# Side-chain replacements in a minibinder for a bacterial HEPN domain protein

The starting design was a 70-residue minibinder that laid two helices against a largely helical surface of a bacterial RiboL-PSP-HEPN domain-containing protein. Every structure and every effect on binding described here was predicted by computation, not measured.

Target sequence, possibly one domain of the protein: MDSSRIIYNGLVPFAVAMFEYFFSQAFQILIAYDKHALEKRETHKAKIDFTTALNVHRNKQSIESIIAESYTFQNLEQLNKAYKDWLNIDVRNILFKKKRIGQSIIFLENRISEIIQYRHGIVHHFAIDRSLTKEAYTHILDAISLAIEEFISYMENKYNIKIEKT

Starting binder: MKFPLKQFLALKKILRKTAFASSSSSKNKKVKGKNGKKYTAEELIKLARKAKKNYENGEELDEDILEFLN

Structure prediction before any mutation:
Amino acid sequence: MDSSRIIYNGLVPFAVAMFEYFFSQAFQILIAYDKHALEKRETHKAKIDFTTALNVHRNKQSIESIIAESYTFQNLEQLNKAYKDWLNIDVRNILFKKKRIGQSIIFLENRISEIIQYRHGIVHHFAIDRSLTKEAYTHILDAISLAIEEFISYMENKYNIKIEKT
Amino acid sequence: MKFPLKQFLALKKILRKTAFASSSSSKNKKVKGKNGKKYTAEELIKLARKAKKNYENGEELDEDILEFLN
């Protein structure tokens, strides 16, 4: 009947993946350059198995990715802990801003938390929301995009750099 | 610093276009890529999966994704 609504539910995990992988990749890039992070890793105590050591030796995996693996970026609390621990950056605070999405003004941090929870329902509990319209899905995508843009602006200011968007 | 921003923007565009292609009461609704080729929602979902993999792995975008975007 309205198979488009089922399709929109299937697209939500892709949209959330954009958010999670952006912050995971940005984290790995930043801890390779940030002075505090570079000092921290000189005294960082970690145990890695031999297979991981081989991967690093063979240039199949970076030290930064190993550090990132001790956190999860599928959880806003753990994502924020990674950024605080290594970069002294509070991502949740950066996202604590009002933004206009469609006809509504929302708190971006709260909206992102809702979207991640919503995705968990779809993926792990098959909680298909037949009321999820194209417009509602587009607003989810917009919220995620705004969060990434807000963090990019923060990084540009903090590190005095210009991040090429095209 | 080089973020995978190109890959992120590609995935965002594909996901937005997929929603548009999926919303029609018309059975054969297609979305036109920059190459002039028309794509169904199913074809766009395939491109989204590829872009997601490229994005996750920090890889350059696959050729068919670039054709859709360029």
């Amino acid at each position: 009947m309205d198979s488009s609504r089922i399709i929109y539910n299937g697209l939500v995990p892709f949209a959330v993946a954009m958010f999670e992988y952006f912050f995971s990749q940005a984290f790995q890039i930043l801890i390779a350059y940030d002075k505090h992070a570079l000092e921290k890793r000189e005294t960082h105590k970690a145990k890695i198995d031999f297979t991981t050591a081989l991967n690093v030796h063979r240039n199949k995996q970076s030290i930064e990715s190993i550090i990132a693996e001790s956190y999860t970026f599928q959880n806003l609390e753990q994502l924020n802990k990674a950024y605080k621990d290594w970069l002294n950056i509070d991502v949740r605070n950066i996202l604590f801003k009002k933004k206009r999405i469609g006809q509504s003004i929302i708190f971006l941090e709260n909206r992102i938390s809702e979207i991640i929870q919503y995705r968990h329902g779809i993926v792990h509990h098959f909680a298909i929301d037949r009321s999820l319209t194209k417009e509602a899905y587009t607003h989810i995508l917009d919220a995620i995009s705004l969060a990434i843009e807000e963090f990019i602006s923060y990084m540009e200011n903090k590190y005095n750099i210009k991040i090429e968007k095209t | 610093m080089k973020f995978p921003l190109k890959q992120f923007l590609a995935l965002k565009k594909i996901l937005r276009k997929t929603a548009f292609a999926s919303s029609s009461s018309s059975k054969n609704k297609k979305v036109k890529g920059k190459n002039g080729k028309k794509y169904t929602a199913e074809e766009l979902i395939k491109l989204a999966r590829k872009a997601k993999k490229n994005y996750e792995n920090g890889e350059e975008l696959d050729e068919d994704i670039l054709e859709f975007l360029n």

The binder's N-terminal loop set M1 and F3 against target I29, L30 and their neighbors. Along helix 1, binder L5, F8, L11 and L15 covered a nonpolar stretch that included target F14, M18, L141, I148 and I152. Helix 2 rested on target F14 and Y21.

Each variant was made from the best design so far and compared with it. Replacements always refer to the binder.

## 1. R49Q+E56Y

In helix 2, binder R49 lay against target F14, and binder E56 against target Y21. Replacing both left predicted affinity about the same. Q49 and Y56 kept those partners, and Y56 added a backbone hydrogen bond to target Y21. The new pair apparently did much the same job as the old, and it was not kept.

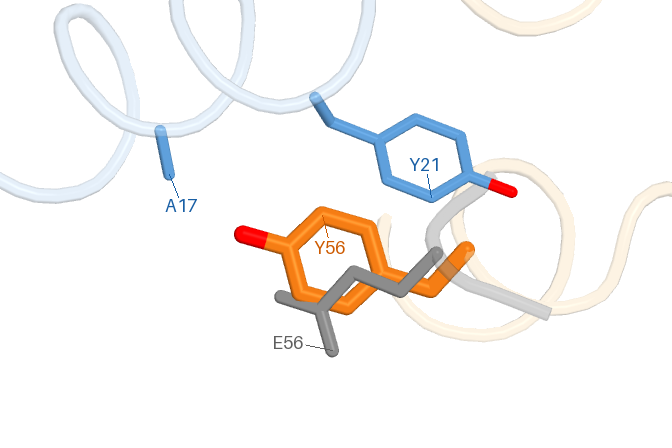
E56Y beside target A17 and Y21, with the old side chain gray, the new one orange and target residues blue. The close-ups each come from a single predicted structure, whose polar contacts are dashed; the text goes by what most predictions agree on, which may be fewer bonds.

## 2. S23D

Binder S23, in the loop after helix 1, touched target K134 and hydrogen-bonded to it. Predicted affinity was higher with aspartate. D23 formed a salt bridge with that lysine, which binder F20 now touched too. Giving a positive side chain a negative partner probably explained the gain, and S23D was carried forward.

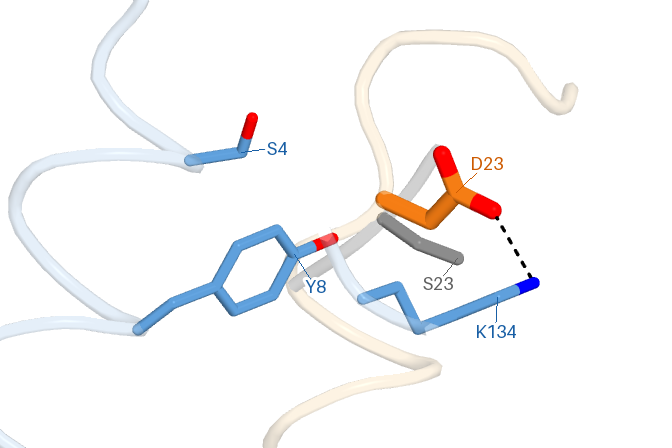
S23D with target S4, Y8 and K134.

## 3. D23A

Alanine replaced binder D23, the salt-bridge partner of target K134. Predicted affinity was far lower, and the binder could not be placed reliably on the target. Alanine offers neither aspartate's charge nor serine's hydroxyl, which suggested that this position needed a polar partner for the lysine. D23 stayed.

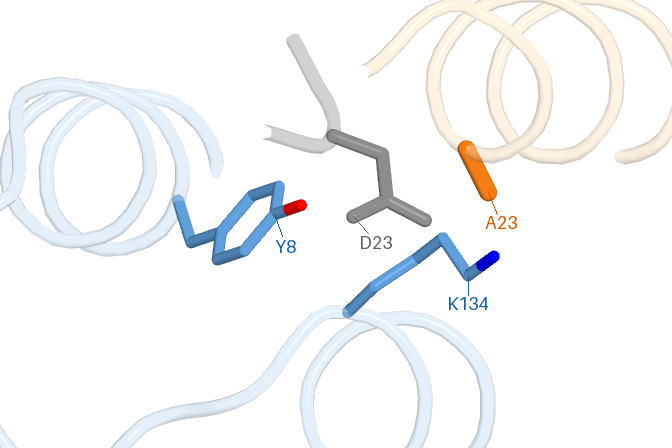
D23A laid onto the earlier design's pose, near target Y8 and K134.

## 4. L15R

Binder L15, in helix 1, sat against target F14 and L141. With arginine there, predicted affinity was much lower. No dependable bound arrangement emerged, so new contacts could not be assigned. The likely cost was forcing a long, charged side chain into a nonpolar patch, where it would lose its surrounding water. Leucine was retained.

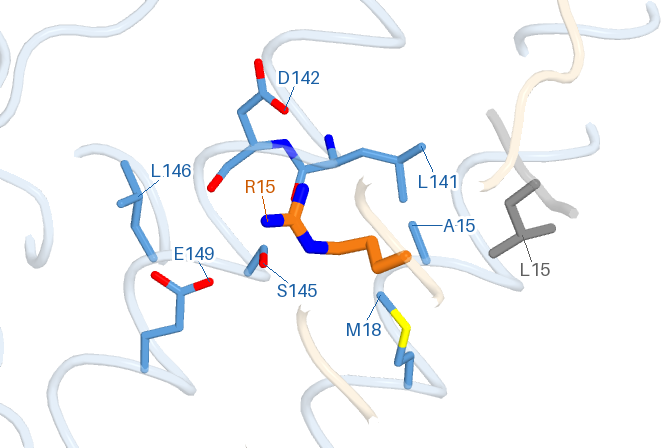
L15R laid onto the earlier design's pose, with target residues including M18, L141, D142 and S145.

## 5. L9Y

Binder L9, in helix 1, only grazed target K165. Tyrosine gave higher predicted affinity. Y9 hydrogen-bonded to target E149, while binder L5 gained contact with target F22 and binder R16 with target T138. A longer side chain ending in a hydroxyl seemed better suited than leucine to these charged surroundings. L9Y joined the best design so far.

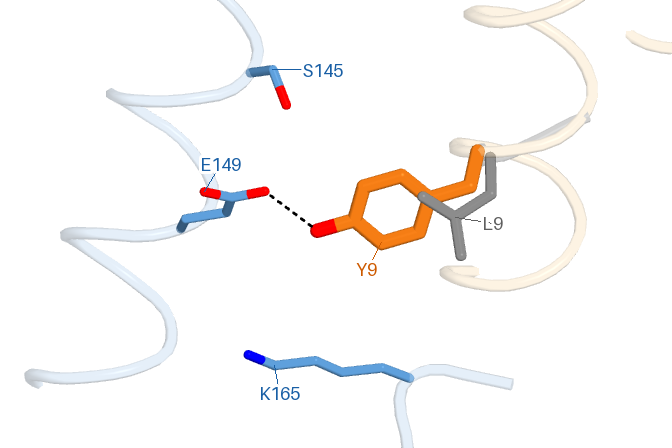
L9Y with target S145, E149 and K165.

## 6. A19W

Late in helix 1, binder A19 touched target Y8 and Y137 and made a backbone hydrogen bond to the former. Predicted affinity came out lower with tryptophan. W19 still touched both tyrosines and also reached target L132, T133 and K134, but the hydrogen bond disappeared, and contacts shifted as far away as binder M1. The bulky ring may have disturbed how the helix sat, despite touching more of the target. It was not kept.

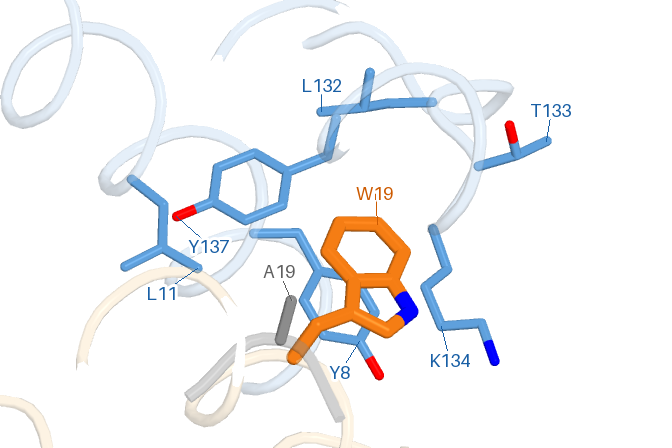
A19W among target Y8, L11, L132, T133, K134 and Y137.

## 7. F20M

Binder F20, in helix 1, leaned on target K134. Methionine made little difference to predicted affinity. M20 scarcely reached the lysine, suggesting that the ring's contact had contributed little. Phenylalanine remained.

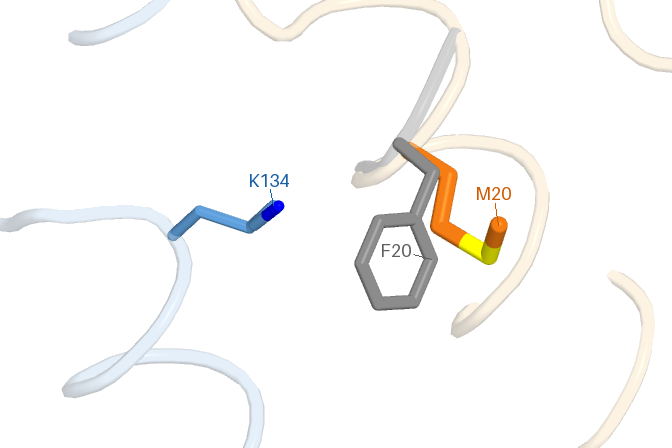
F20M beside target K134.

## 8. K12Y+A19V

In helix 1, binder K12 touched target M18 and hydrogen-bonded to target S145, while binder A19 lay against target Y8 and Y137. The double replacement had lower predicted affinity. Y12 hydrogen-bonded to target D142 instead and exchanged contact with target M18 for L141. V19 reached target K134 but lost alanine's backbone hydrogen bond to target Y8. Binder L15, T18 and D23 each lost some packing, so the added bulk may have shifted the helix. Neither replacement could be blamed alone, and both were dropped.

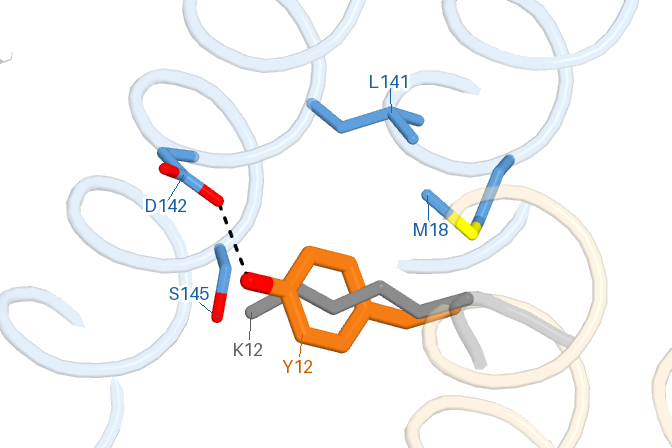
K12Y with target M18, L141, D142 and S145.

## 9. E56K

Binder E56, in helix 2, rested on target Y21 and made a backbone hydrogen bond to it. Reversing the charge led to higher predicted affinity. K56 stayed against the ring without that bond. Elsewhere, binder P4 and Y55 gained contacts with target Q25, and binder F8 with target S145. No new salt bridge accounted for the result, which may have reflected a subtle reseating of the binder. E56K was carried forward.

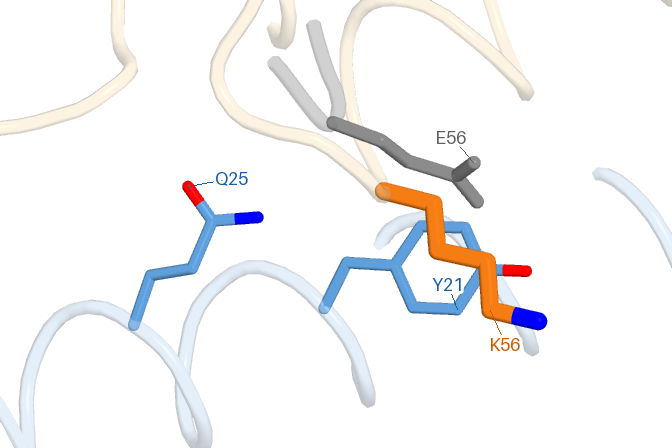
E56K near target Y21 and Q25.

## 10. F3Y

In the N-terminal loop, binder F3 nestled among target A26, I29, M155 and I163. Predicted affinity was far lower with tyrosine. Y3 held no consistent contact with the target, and binder M1 moved from target Y33 and I161 toward A26. The nonpolar pocket probably could not accommodate the added hydroxyl, which needs both room and a hydrogen-bond partner. F3 was retained.

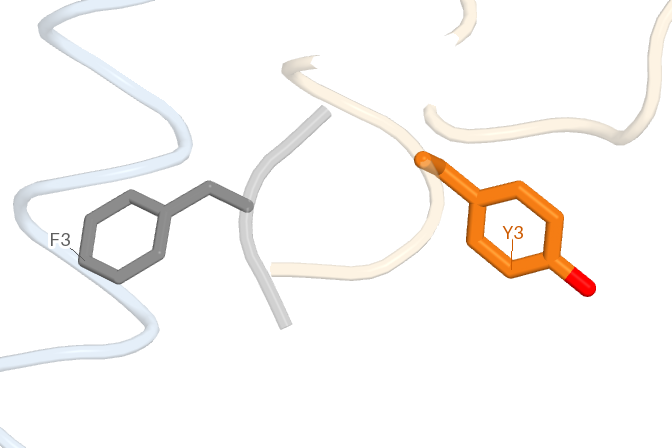
F3Y with the old binder laid onto the new pose and no target residue close enough to draw.

## 11. S22V

At the end of helix 1, binder S22 touched target I7. Predicted affinity was essentially unchanged by valine. V22 also reached target S4 and Y8, but binder A19 lost its packing against that tyrosine. Gain and loss may have cancelled, and the variant was set aside.

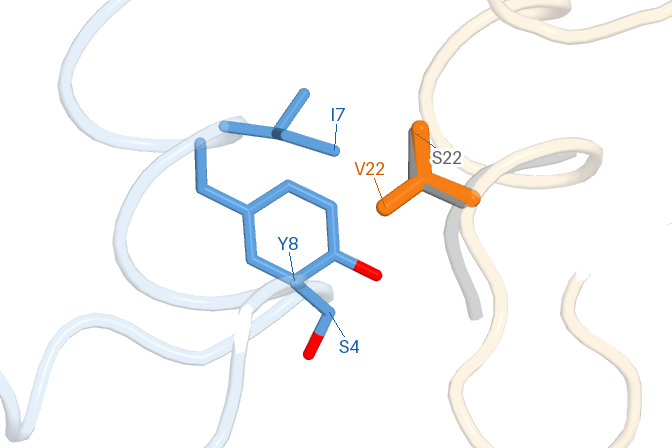
S22V with target S4, I7 and Y8.

## 12. T18D+K52Y

Binder T18, in helix 1, contacted target L11, and binder K52, in helix 2, lay across target F14 and Y21. Together the replacements gave much lower predicted affinity. D18 left the leucine for a salt bridge with target K134, against which binder D23 no longer packed. Y52 kept target F14 but traded target Y21 for A17. The new aspartate may have competed with D23 for the lysine, though the two replacements' effects could not be separated. Neither was kept.

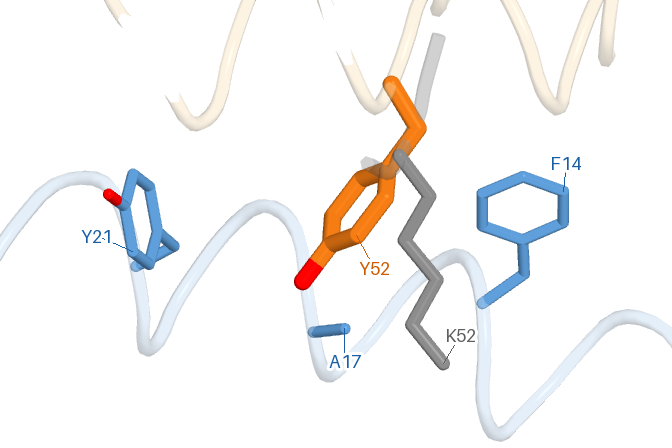
K52Y with target F14, A17 and Y21.

## 13. K6R

Binder K6, early in helix 1, touched the target's terminal residue, T166. With arginine, predicted affinity stayed about level. R6 kept the contact and added a hydrogen bond to that residue's backbone. Chain ends are often mobile and exposed to water, which could explain why the bond brought so little. Lysine stayed.

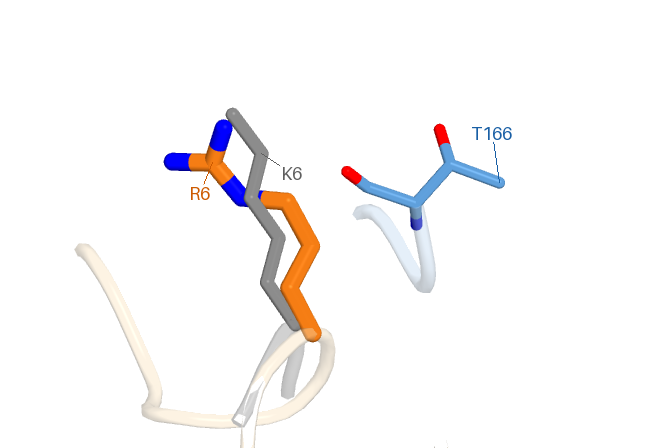
K6R beside target T166.

## 14. L11V+Y55D

Binder L11, in helix 1, touched target M18. Binder Y55, in helix 2, fitted against target M18, Y21 and F22 and hydrogen-bonded to the backbone of M18 and F22. This variant's predicted affinity was far lower. V11 still met target M18 and also reached F14, whereas D55 touched and hydrogen-bonded only to target Y21. Binder K52 also lost its hold on target F14 and Y21. Removing the tyrosine looked the likelier cause, although neither replacement was tried alone. Both were discarded.

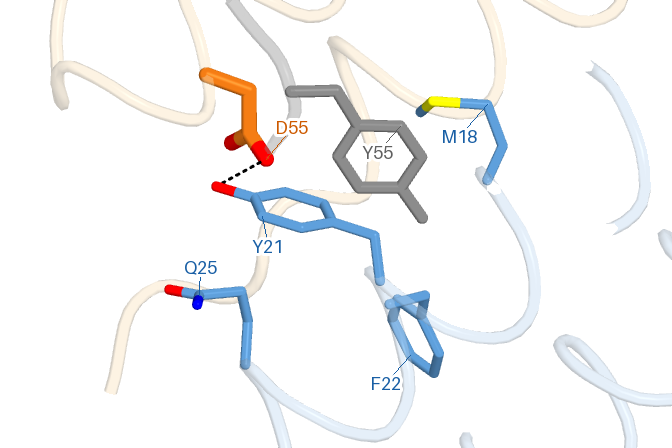
Y55D with target M18, Y21, F22 and Q25.

## 15. F3A

Alanine replaced binder F3, whose ring occupied the pocket formed by target A26, I29, M155 and I163. Predicted affinity hardly moved. A3 made no lasting contact, but binder M1 shifted onto target F22, A26 and M155, plausibly standing in for the ring. With tyrosine at position 3, M1 had gained only target A26, so the smaller alanine may have allowed fuller compensation. The best design so far kept F3.

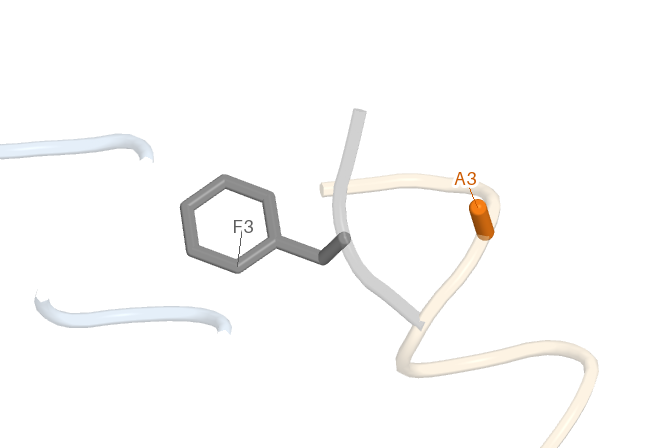
F3A with the old binder laid onto the new pose and no target residue near enough to show.

## 16. L15A+R16E

In helix 1, binder L15 contacted target F14 and L141, and binder R16 formed a salt bridge with target D142. Much lower predicted affinity followed their replacement. The alanine kept leucine's partners but offered less nonpolar surface, while E16 put a negative charge next to target D142. Thinner packing, charge repulsion or both could have been responsible. The pair was not kept.

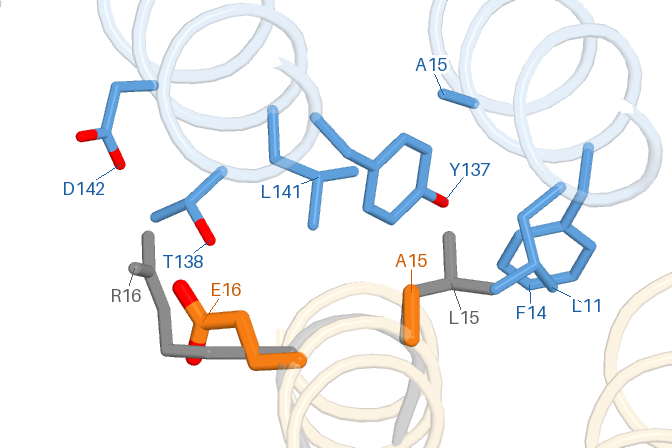
L15A+R16E with target residues including F14, L141 and D142.

## 17. A19L+S22A

Near the end of helix 1, binder A19 touched target Y8 and Y137, and binder S22 touched target I7. Predicted affinity was higher for this pair. L19 kept both tyrosines and added target K134, and A22 stayed on target I7. Binder F8, K52 and Y55 gained packing with target I144, A17 and Q25, respectively, although binder R16 lost its salt bridge. Leucine may have filled the space better than bulky tryptophan or β-branched valine, and alanine favors a helix more than serine does. The credit could not be divided, and both were carried forward.

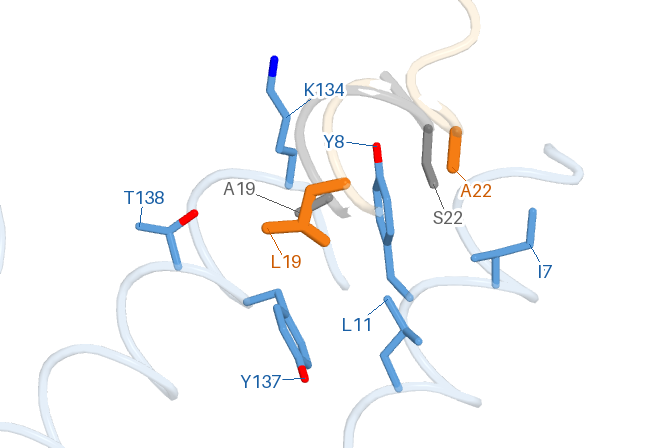
A19L+S22A with target residues including I7, Y8, K134 and Y137.

## The resulting design and the target's preferences

Variant 17 was the best overall. It differed from the start by L9Y+A19L+S22A+S23D+E56K, had far higher predicted affinity, and formed a confidently modelled interface.

Final binder: MKFPLKQFYALKKILRKTLFAADSSSKNKKVKGKNGKKYTAEELIKLARKAKKNYKNGEELDEDILEFLN

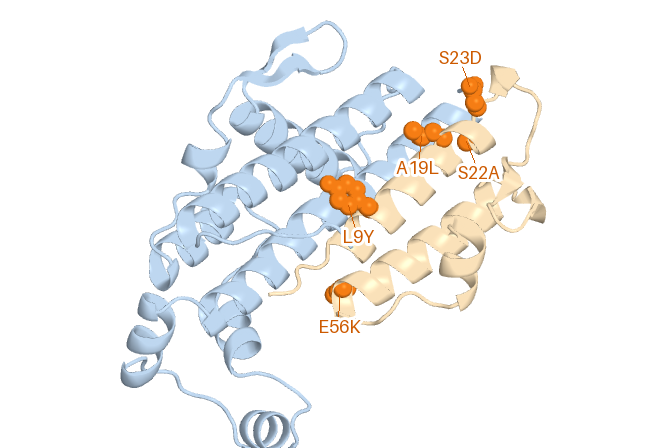
The whole final complex, with the target pale blue, the binder pale orange and side chains that differ from the start as orange spheres.

The predictions favored a nonpolar center, with binder L5, F8, L11 and L15 covering the surface around target F14, M18, F22, L141 and I148. On helix 2, they favored keeping tyrosine at 55 for packing and hydrogen bonds, with lysines at 52 and 56 lying against target Y21. Leucine at binder position 19 together with alanine at 22 suited the patch around target I7, Y8 and Y137. The pocket by target A26 and M155 appeared to want a nonpolar occupant, either binder F3 or a repositioned M1.

Around that center, the predictions favored matched polar partners: aspartate at binder position 23 for target K134, and tyrosine at 9 for target E149. Binder positions 6, 20, 22 and 49 tolerated the replacements tried.

The predictions argued against arginine at binder position 15, tyrosine at 3, tryptophan at 19 and alanine at 23. They also disfavored K12Y+A19V and the pairs that placed an acidic residue at 16, 18 or 55. Extra contacts alone did not ensure higher predicted affinity, especially when they displaced existing packing.